Researcher: The target is a DUF971 domain-containing protein from the Bacteroidota/Chlorobiota group: MEPIEIKRVDNDKLFIKWLDGLSSTVTLKDLRDNCPCASCQGEQVGFKKFEPVKLEVHNPAKYELKSIEPVGNYAIRIIWGDGHDTGIYSFEHLRFVMEKFAIK

The starting binder is a nanobody, numbered sequentially along its chain: QVQLQESGGGLVQAGGSLRLSCAASGSDAYIASSDWDRQAPGKQRELVATIYGDGSTTYADSVKGRFTISRDNAKNTVYLQMNSLKPEDTAVYYCNAWIHIGRDHLRMYWGQGTQVTVSS

The predicted pose of the binder on its target:
């Protein structure tokens, strides 16, 4: 299923309208926490290398949306405010995240 | 308000060439990626060519080597150069595009179509 419109709403959410007429909104935090790239996927699956995280560096730009670009006919790339751009969200993955975390 | 306008269609003899244009109108909007589809009467719509944001292209097997998709970002326009045209290329050709309305807003637009007729 394909999106036909994708936009930031408020400062912290992404709105997607889908070809089948569904509209969904998800927080940018949930979208970032479900980034499909290899390093983020490792953190999500629980096989992450345990680092001493007592010295956490909070980068508020991590959840800021800088831009969205189409990738082929199957995905979007999200460029985050901290420069992370390796997350290519297939439309299937994006739909899954929207269905699981939608604020509707 | 953004619109896609196709032009350049018409009647041409087999073996001839046409260049289709697809221009996005609207201030502060630009084409992120685009494709050309075609539909002959009574047939399903088929993808002909795609140009992506990074400039890479793909083509349907039926047009490969004969058609070339390209873009001019300064004119906010995508082109389809069609060479060695055959009667089976006869169709309405549609330009479709993802348009940036801002860096955090993408929307798909569909053109109204331009007729290409190839006579034998």
């Amino acid at each position: 299923m394909e999106p036909i419109e994708i936009k930031r709403v408020d400062n912290d959410k992404l709105f997607i309208k889908w070809l089948d007429g569904l509209s969904s909104t998800v927080t940018l935090k949930d979208l970032r926490d479900n980034c499909p790239c290899a390093s983020c996927q490792g953190e999500q699956v629980g096989f992450k290398k345990f680092e001493p995280v007592k010295l956490e560096v909070h980068n508020p730009a991590k959840y800021e949306l800088k831009s969205i670009e189409p990738v082929g006919n199957y995905a979007i790339r999200i460029i985050w405010g901290d420069g992370h751009d390796t997350g290519i969200y297939s439309f299937e993955h994006l739909r899954f995240v929207m269905e699981k975390f939608a604020i509707k | 308000q953004v619109q896609l306008q196709e032009s350049g269609g018409g009647l041409v003899q087999a073996g001839g060439s046409l260049r289709l244009s697809c221009a996005a109108s609207g201030s502060d909007a630009y084409i992120a990626s685009s494709d050309w589809d075609r539909q002959a009467p009574g047939k399903q719509r088929e993808l002909v060519a795609t140009i992506y944001g990074d400039g890479s292209t793909t083509y349907a097997d039926s047009v490969k080597g004969r058609f070339t998709i390209s873009r001019d970002n300064a004119k906010n326009t995508v082109y389809l150069q069609m060479n060695s045209l055959k009667p089976e290329d006869t169709a309405v050709y549609y330009c479709n595009a993802w348009i940036h309305i801002g860096r955090d807003h993408l929307r798909m637009y569909w053109g109204q179509g331009t007729q290409v007729t190839v006579s034998s």

Where does it sit?

Modeller: Its CDR3 loop lies along the target's strand I4 to R8 and beside the stretch K66 to P70, while CDR1 and CDR2 approach P70 and G72. All structures and binding changes here are computed, not measured.

Researcher: The first trial combines binder replacements Y52H, H105W and R107A. Y52 in CDR2 touches target G72. In CDR3, H105 hydrogen-bonds to target E5 and rests against K7, while R107 lies against E5. Does this make a better binder?

Modeller: No, a far worse one is predicted. No reliable pose emerges, so any cause is uncertain, though two partners of E5 change at once.

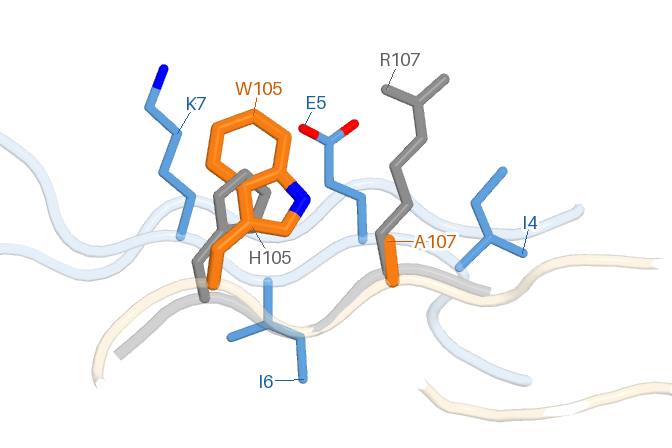
H105W and R107A near target E5 and K7, with old side chains gray, new ones orange and target residues blue. Here and below, any dashes link polar atoms that lie close in one sampled model; only those that persist from model to model count as bonds in the text.

Researcher: Binder A32, in CDR1, touches target P70. L106, in CDR3, pairs its backbone with I6 and contacts I68, E69 and P70. Is A32G with L106R and R107I worth synthesizing for tighter binding?

Modeller: No, it is expected to bind much worse, and its placement is uncertain. Arginine may be ill-suited to the largely nonpolar surroundings of 106.

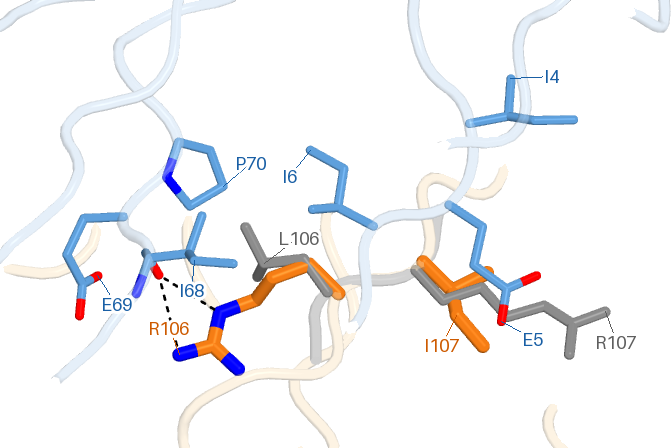
L106R and R107I near target E5, I6, I68 and P70.

Researcher: Any binding penalty from L106F alone, in that spot against target I68, E69 and P70?

Modeller: Yes, a predicted penalty. The ring reaches target I6 and I76, but binder W98 loses P70, and the hydrogen bonds from H100 to target E69 and R103 to I68 disappear. The extra bulk probably displaces its neighbours.

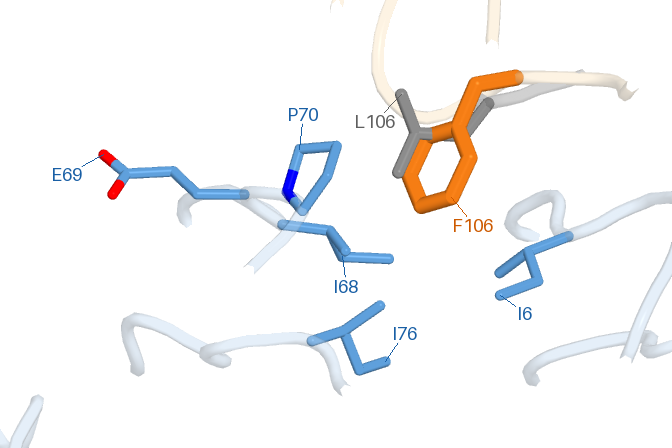
L106F among target I6, I68, P70 and I76.

Researcher: In CDR3, R103 bonds backbone to backbone with target I68. D104 does so with R8, also forming a salt bridge to it and touching L65. What is the net effect of R103K, D104G and R107H?

Modeller: A large predicted loss, with no dependable pose. Glycine cannot form that salt bridge and may loosen the loop, but its share of the loss is unknown.

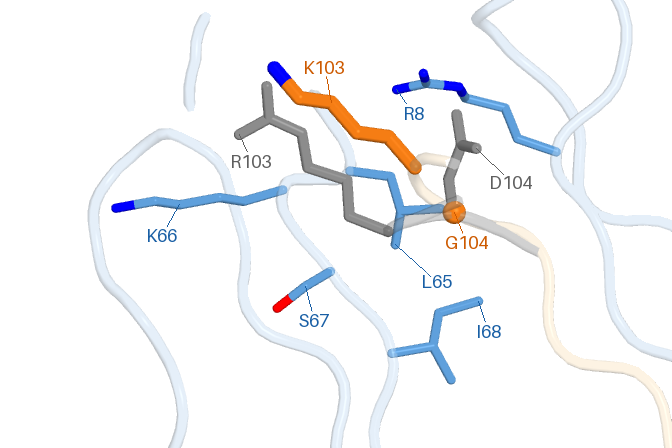
D104G and R103K near target R8, L65 and I68.

Researcher: Binder H100 and H105 hydrogen-bond to target E69 and E5 respectively, and M108, also in CDR3, contacts I4 and pairs with its backbone. How do H100I, H105K and M108W affect the bound state?

Modeller: It is strongly destabilised in the model. K105 makes a salt bridge with target E5, and W108 keeps hold of I4. However, I100 lies against E69 and P70 without a hydrogen bond, and binder D104 loses L65. A nonpolar group beside a carboxylate may contribute.

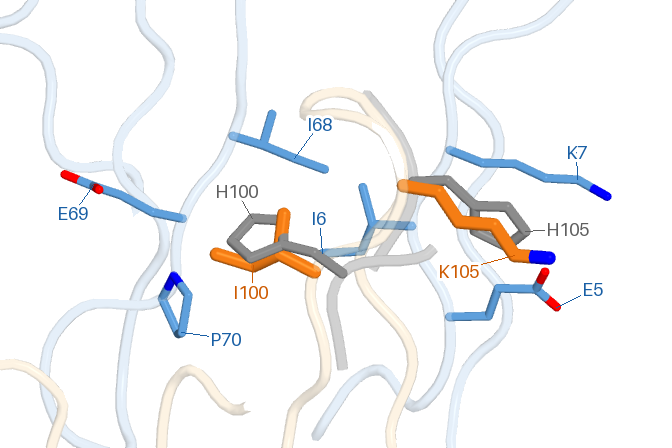
H105K and H100I near target E5, K7, E69 and P70.

Researcher: Binder S33, in CDR1, grazes target P70, Y52 touches G72, and R103 bonds to I68. Tell me whether S33R with Y52R and R103F gains or loses affinity.

Modeller: It loses predicted affinity. R33 reaches target P70 and G72, but R52 finds no lasting partner. F103 lies against R8 and K66 without the I68 backbone bond, suggesting the loop tip shifts unfavourably.

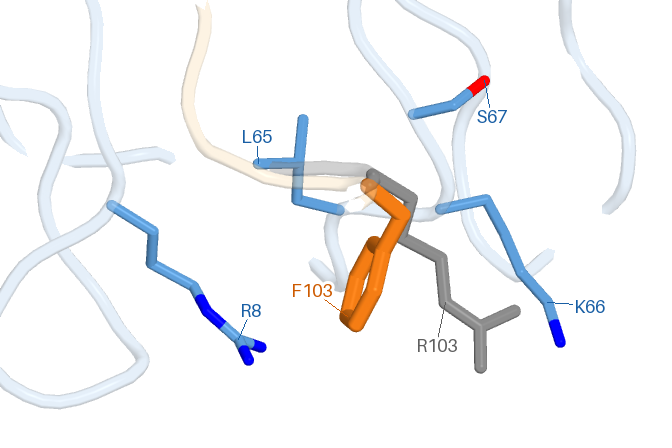
R103F near target R8, L65 and K66.

Researcher: W98, in CDR3, covers target P3, I4 and P70, with Y52 on G72 and M108 on I4. Does combining Y52W, W98H and M108I make a better binder?

Modeller: No, the prediction is far worse. I108 retains I4, but H98 touches only P70, and W52 makes no stable contact. Binder framework residue W110 also leaves I4 for other partners. Histidine probably covers too little of this nonpolar patch.

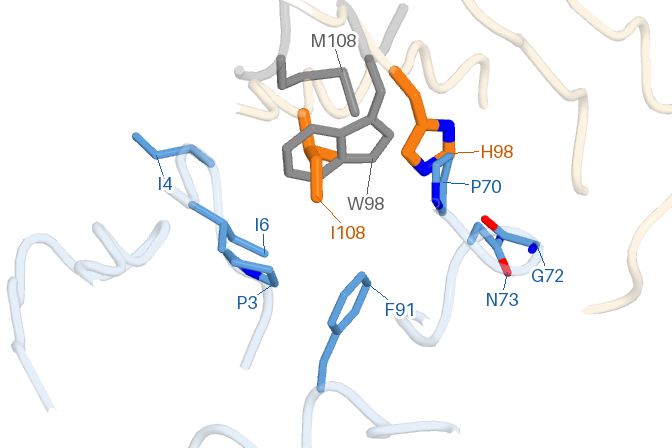
W98H and M108I near target P3, I4 and P70.

Researcher: Is W98F with D104N and L106Y worth making? That changes the cover over target P3 and I4, the partner of R8, and the leucine against I68 to P70.

Modeller: No, it is predicted to bind worse. F98 loses P3 and I4, and neutral N104 loses the salt bridge. Y106 hydrogen-bonds to the I68 backbone, but the bonds from binder H100 and R103 vanish, as with L106F, again suggesting crowding.

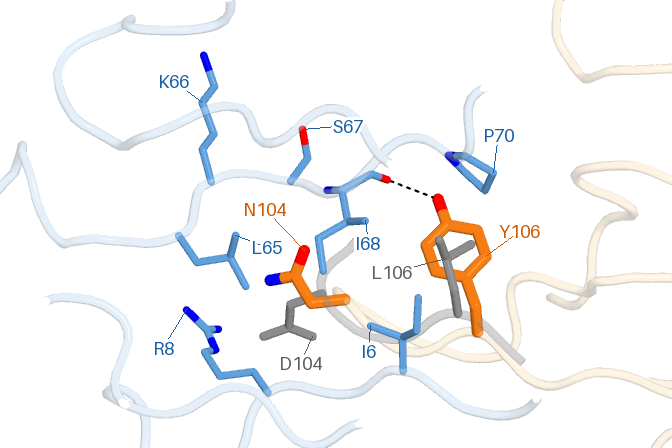
L106Y and D104N near target I6, R8, I68 and P70.

Researcher: Any penalty from S33Q, where the binder's serine only brushes target P70?

Modeller: None; it's a predicted bonus, and this becomes the running best. Glutamine settles against P70 and hydrogen-bonds to the backbone of G72. Its longer polar side chain seems to span a gap that serine cannot.

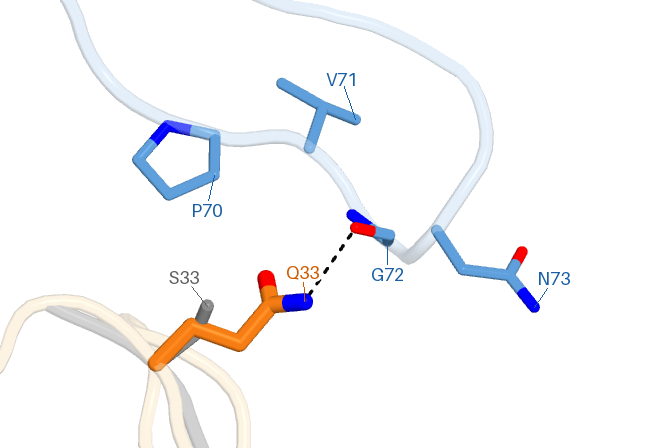
S33Q beside target P70 and G72.

Researcher: Binder R107 lies against target E5. What is the net effect of giving the running best R107P?

Modeller: A large computed loss. Proline scarcely reaches I4 or E5, and neighbouring L106 loses target I68 and E69. Its ring likely distorts the paired strand, and it also removes a positive charge beside E5.

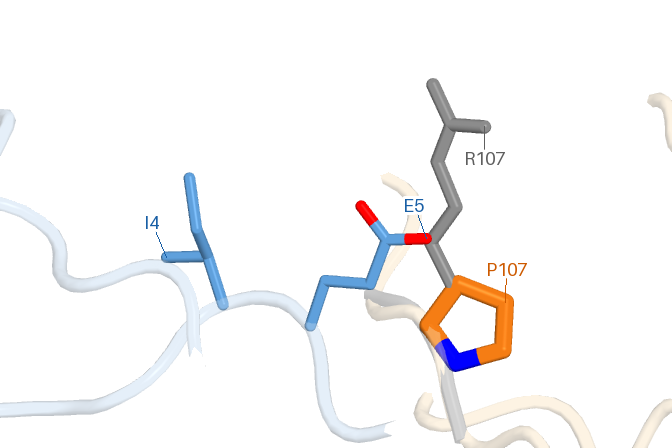
R107P beside target I4 and E5.

Researcher: Binder Q33 now bonds to target G72, W98 covers P3, I4 and P70, and D104 pairs with R8. How would you characterise the impact of Q33R, W98I and D104P?

Modeller: The modelled bound state is greatly destabilised, and no trustworthy pose remains. Proline lacks both aspartate's charge and a backbone NH, and isoleucine is much smaller than tryptophan, so several causes are plausible.

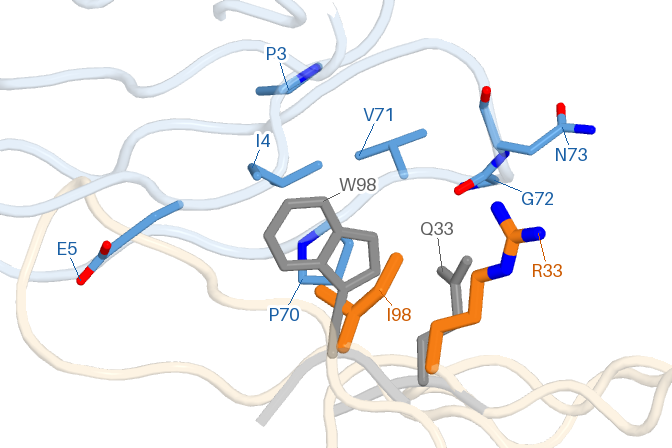
Q33R and W98I laid onto the earlier design's pose, near target P3, I4, P70 and G72.

Researcher: Binder T58, in CDR2, has no lasting target contact, H100 bonds to E69, and M108 pairs with I4. Tell me whether T58D with H100Q and M108K gains or loses affinity.

Modeller: It gains predicted affinity, and all three carry forward. Q100 hydrogen-bonds to the target's I68 backbone instead. K108 keeps I4 and adds a salt bridge to E2, while D58 remains out of contact. Either new interaction could explain the gain.

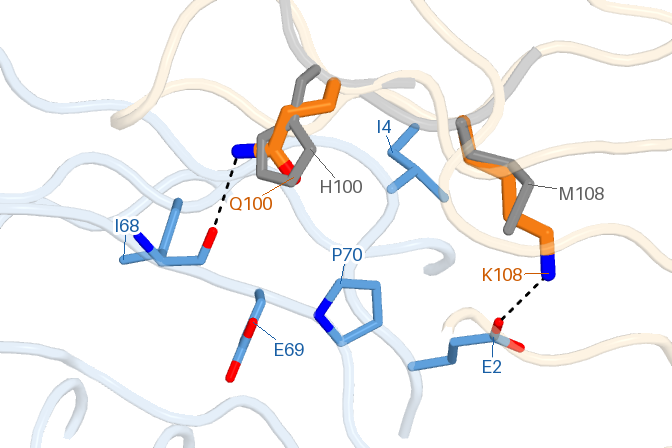
M108K and H100Q near target E2, I4, I68 and E69.

Researcher: Binder D35, in CDR1, just reaches target N73, while W98 and L106 flank P70. Do D35W, W98F and L106W make a better binder?

Modeller: No, a much worse one by prediction. W35 finds no steady partner and F98 keeps only P70. W106 contacts target I6 and I68, but binder Q100 and R103 lose their bonds to I68. Once more, a ring at 106 appears to crowd the loop.

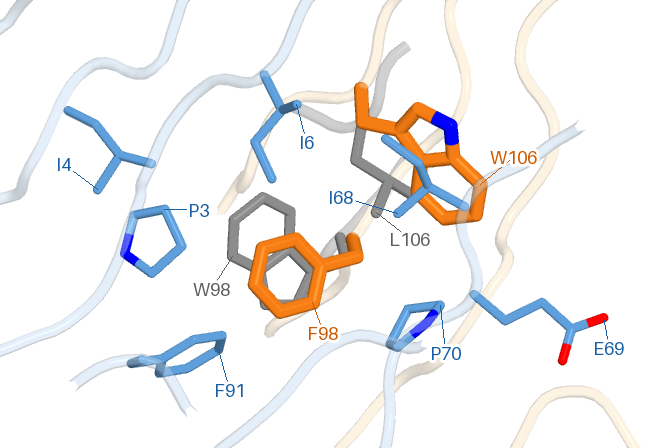
L106W and W98F near target I4, I6, I68 and P70.

Researcher: In CDR2, Y52 touches target G72 and S56 makes no regular contact, while L106 still lies along I68 to P70. Is Y52S with S56N and L106V worth synthesizing?

Modeller: Yes, likely worth it: predicted binding improves, making this the running best. V106 keeps the backbone pairing and fits against target I6 and P70. Neither S52 nor N56 engages the target steadily. Binder Q33 trades its P70 contact and G72 hydrogen bond for packing against G72 and N73, and D35 hydrogen-bonds to N73. Smaller side chains may let the surfaces settle together, though no single replacement can be credited.

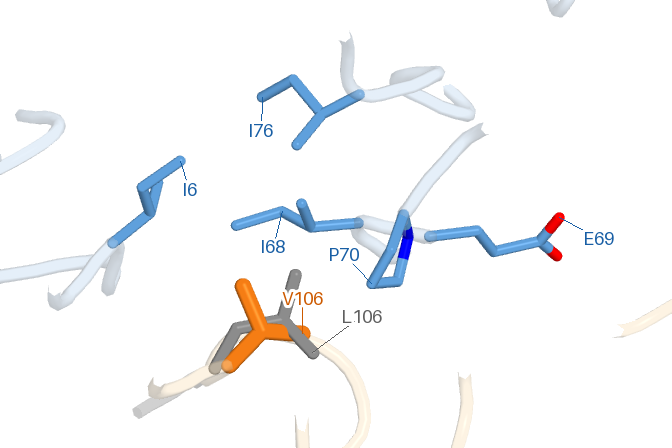
L106V among target I6, I68 and P70.

Researcher: So binder Q33 and D35 meet target N73, and R107 now has a salt bridge with E5. Any penalty from Q33T, D35R and R107N?

Modeller: Yes, the model predicts one. T33 hydrogen-bonds to the G72 backbone, but R35 loses the bond to N73 and N107 loses the salt bridge. Those losses may outweigh the new bond.

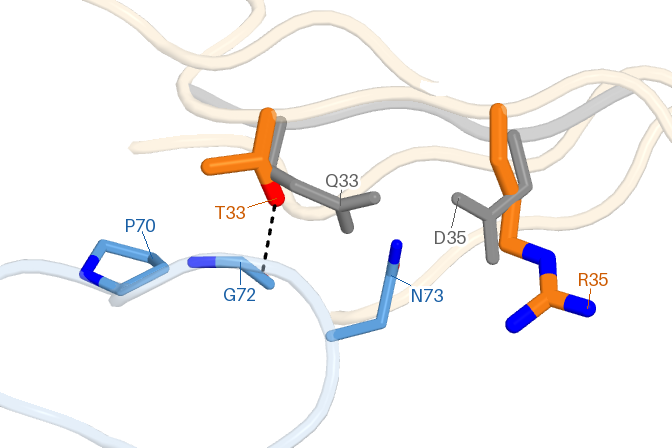
Q33T and D35R near target P70, G72 and N73.

Researcher: What is the net effect of R107K alone, at that salt bridge with target E5?

Modeller: Essentially none is predicted, so arginine stays. Lysine touches E5 without the bridge, suggesting that a long, positive side chain nearby is enough.

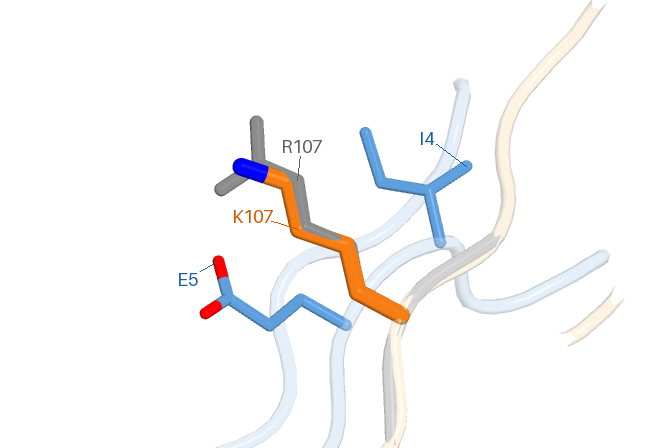
R107K beside target I4 and E5.

Researcher: Binder Q33 rests on target G72 and N73, R103 bonds to I68, and H105 to E5. How do Q33L, R103E and H105T affect the bound state?

Modeller: The prediction is strong destabilisation. L33 and E103 preserve their predecessors' contacts, but T105 keeps only K7, and binder R107 loses its salt bridge. A weaker hold on E5 is a plausible cause, as is the charge reversal at 103.

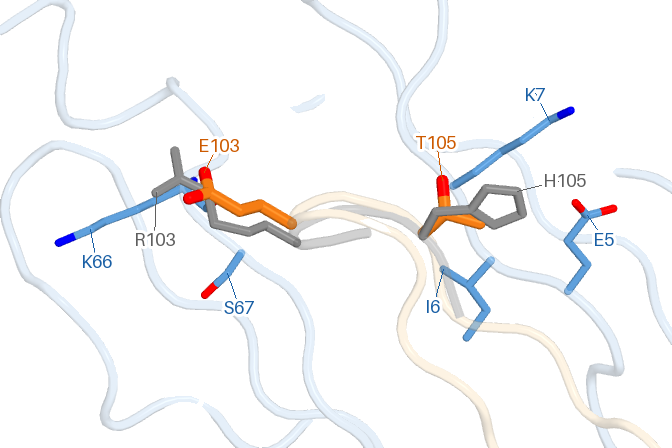
H105T and R103E near target E5, K7 and K66.

Researcher: Which design comes out best overall?

Modeller: The one carrying S33Q, Y52S, S56N, T58D, H100Q, L106V and M108K. It is predicted to bind far better than the start, with a confidently modelled interface: QVQLQESGGGLVQAGGSLRLSCAASGSDAYIAQSDWDRQAPGKQRELVATISGDGNTDYADSVKGRFTISRDNAKNTVYLQMNSLKPEDTAVYYCNAWIQIGRDHVRKYWGQGTQVTVSS

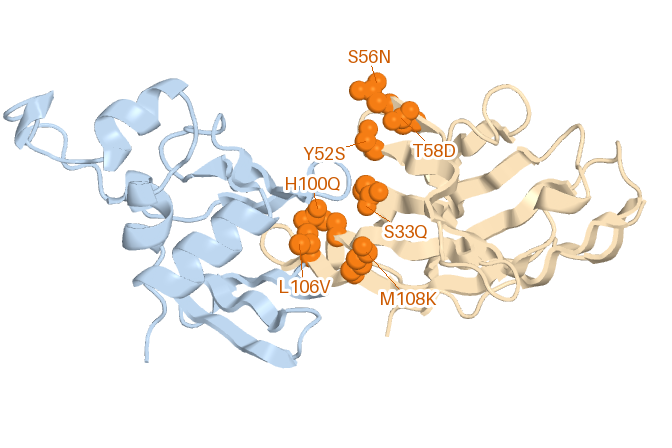
The final complex, with the target pale blue, the binder pale orange and side chains that differ from the start as orange spheres.

Researcher: What does this target want from a binder?

Modeller: The predictions favor a CDR3 whose backbone pairs with target I4, I6 and R8 through binder positions 108, 106 and 104, and bonds to I68 through 103. They favor tryptophan at 98 over target P3, I4, P70 and F91, and a compact aliphatic residue at 106.

Around that core, they favor complementary polar groups: binder D104 for target R8, H105 and arginine or lysine at 107 for E5, K108 for E2, and Q100 for the I68 backbone. In CDR1, they favor Q33 and D35 against the target's G72 and N73.

They argue against aromatic rings at 106 and proline at 107 and, less firmly, against shrinking W98 or removing the partners of E5 and R8. Only S33Q, L106F, R107P and R107K appear alone, so the other preferences are inferred from combined replacements.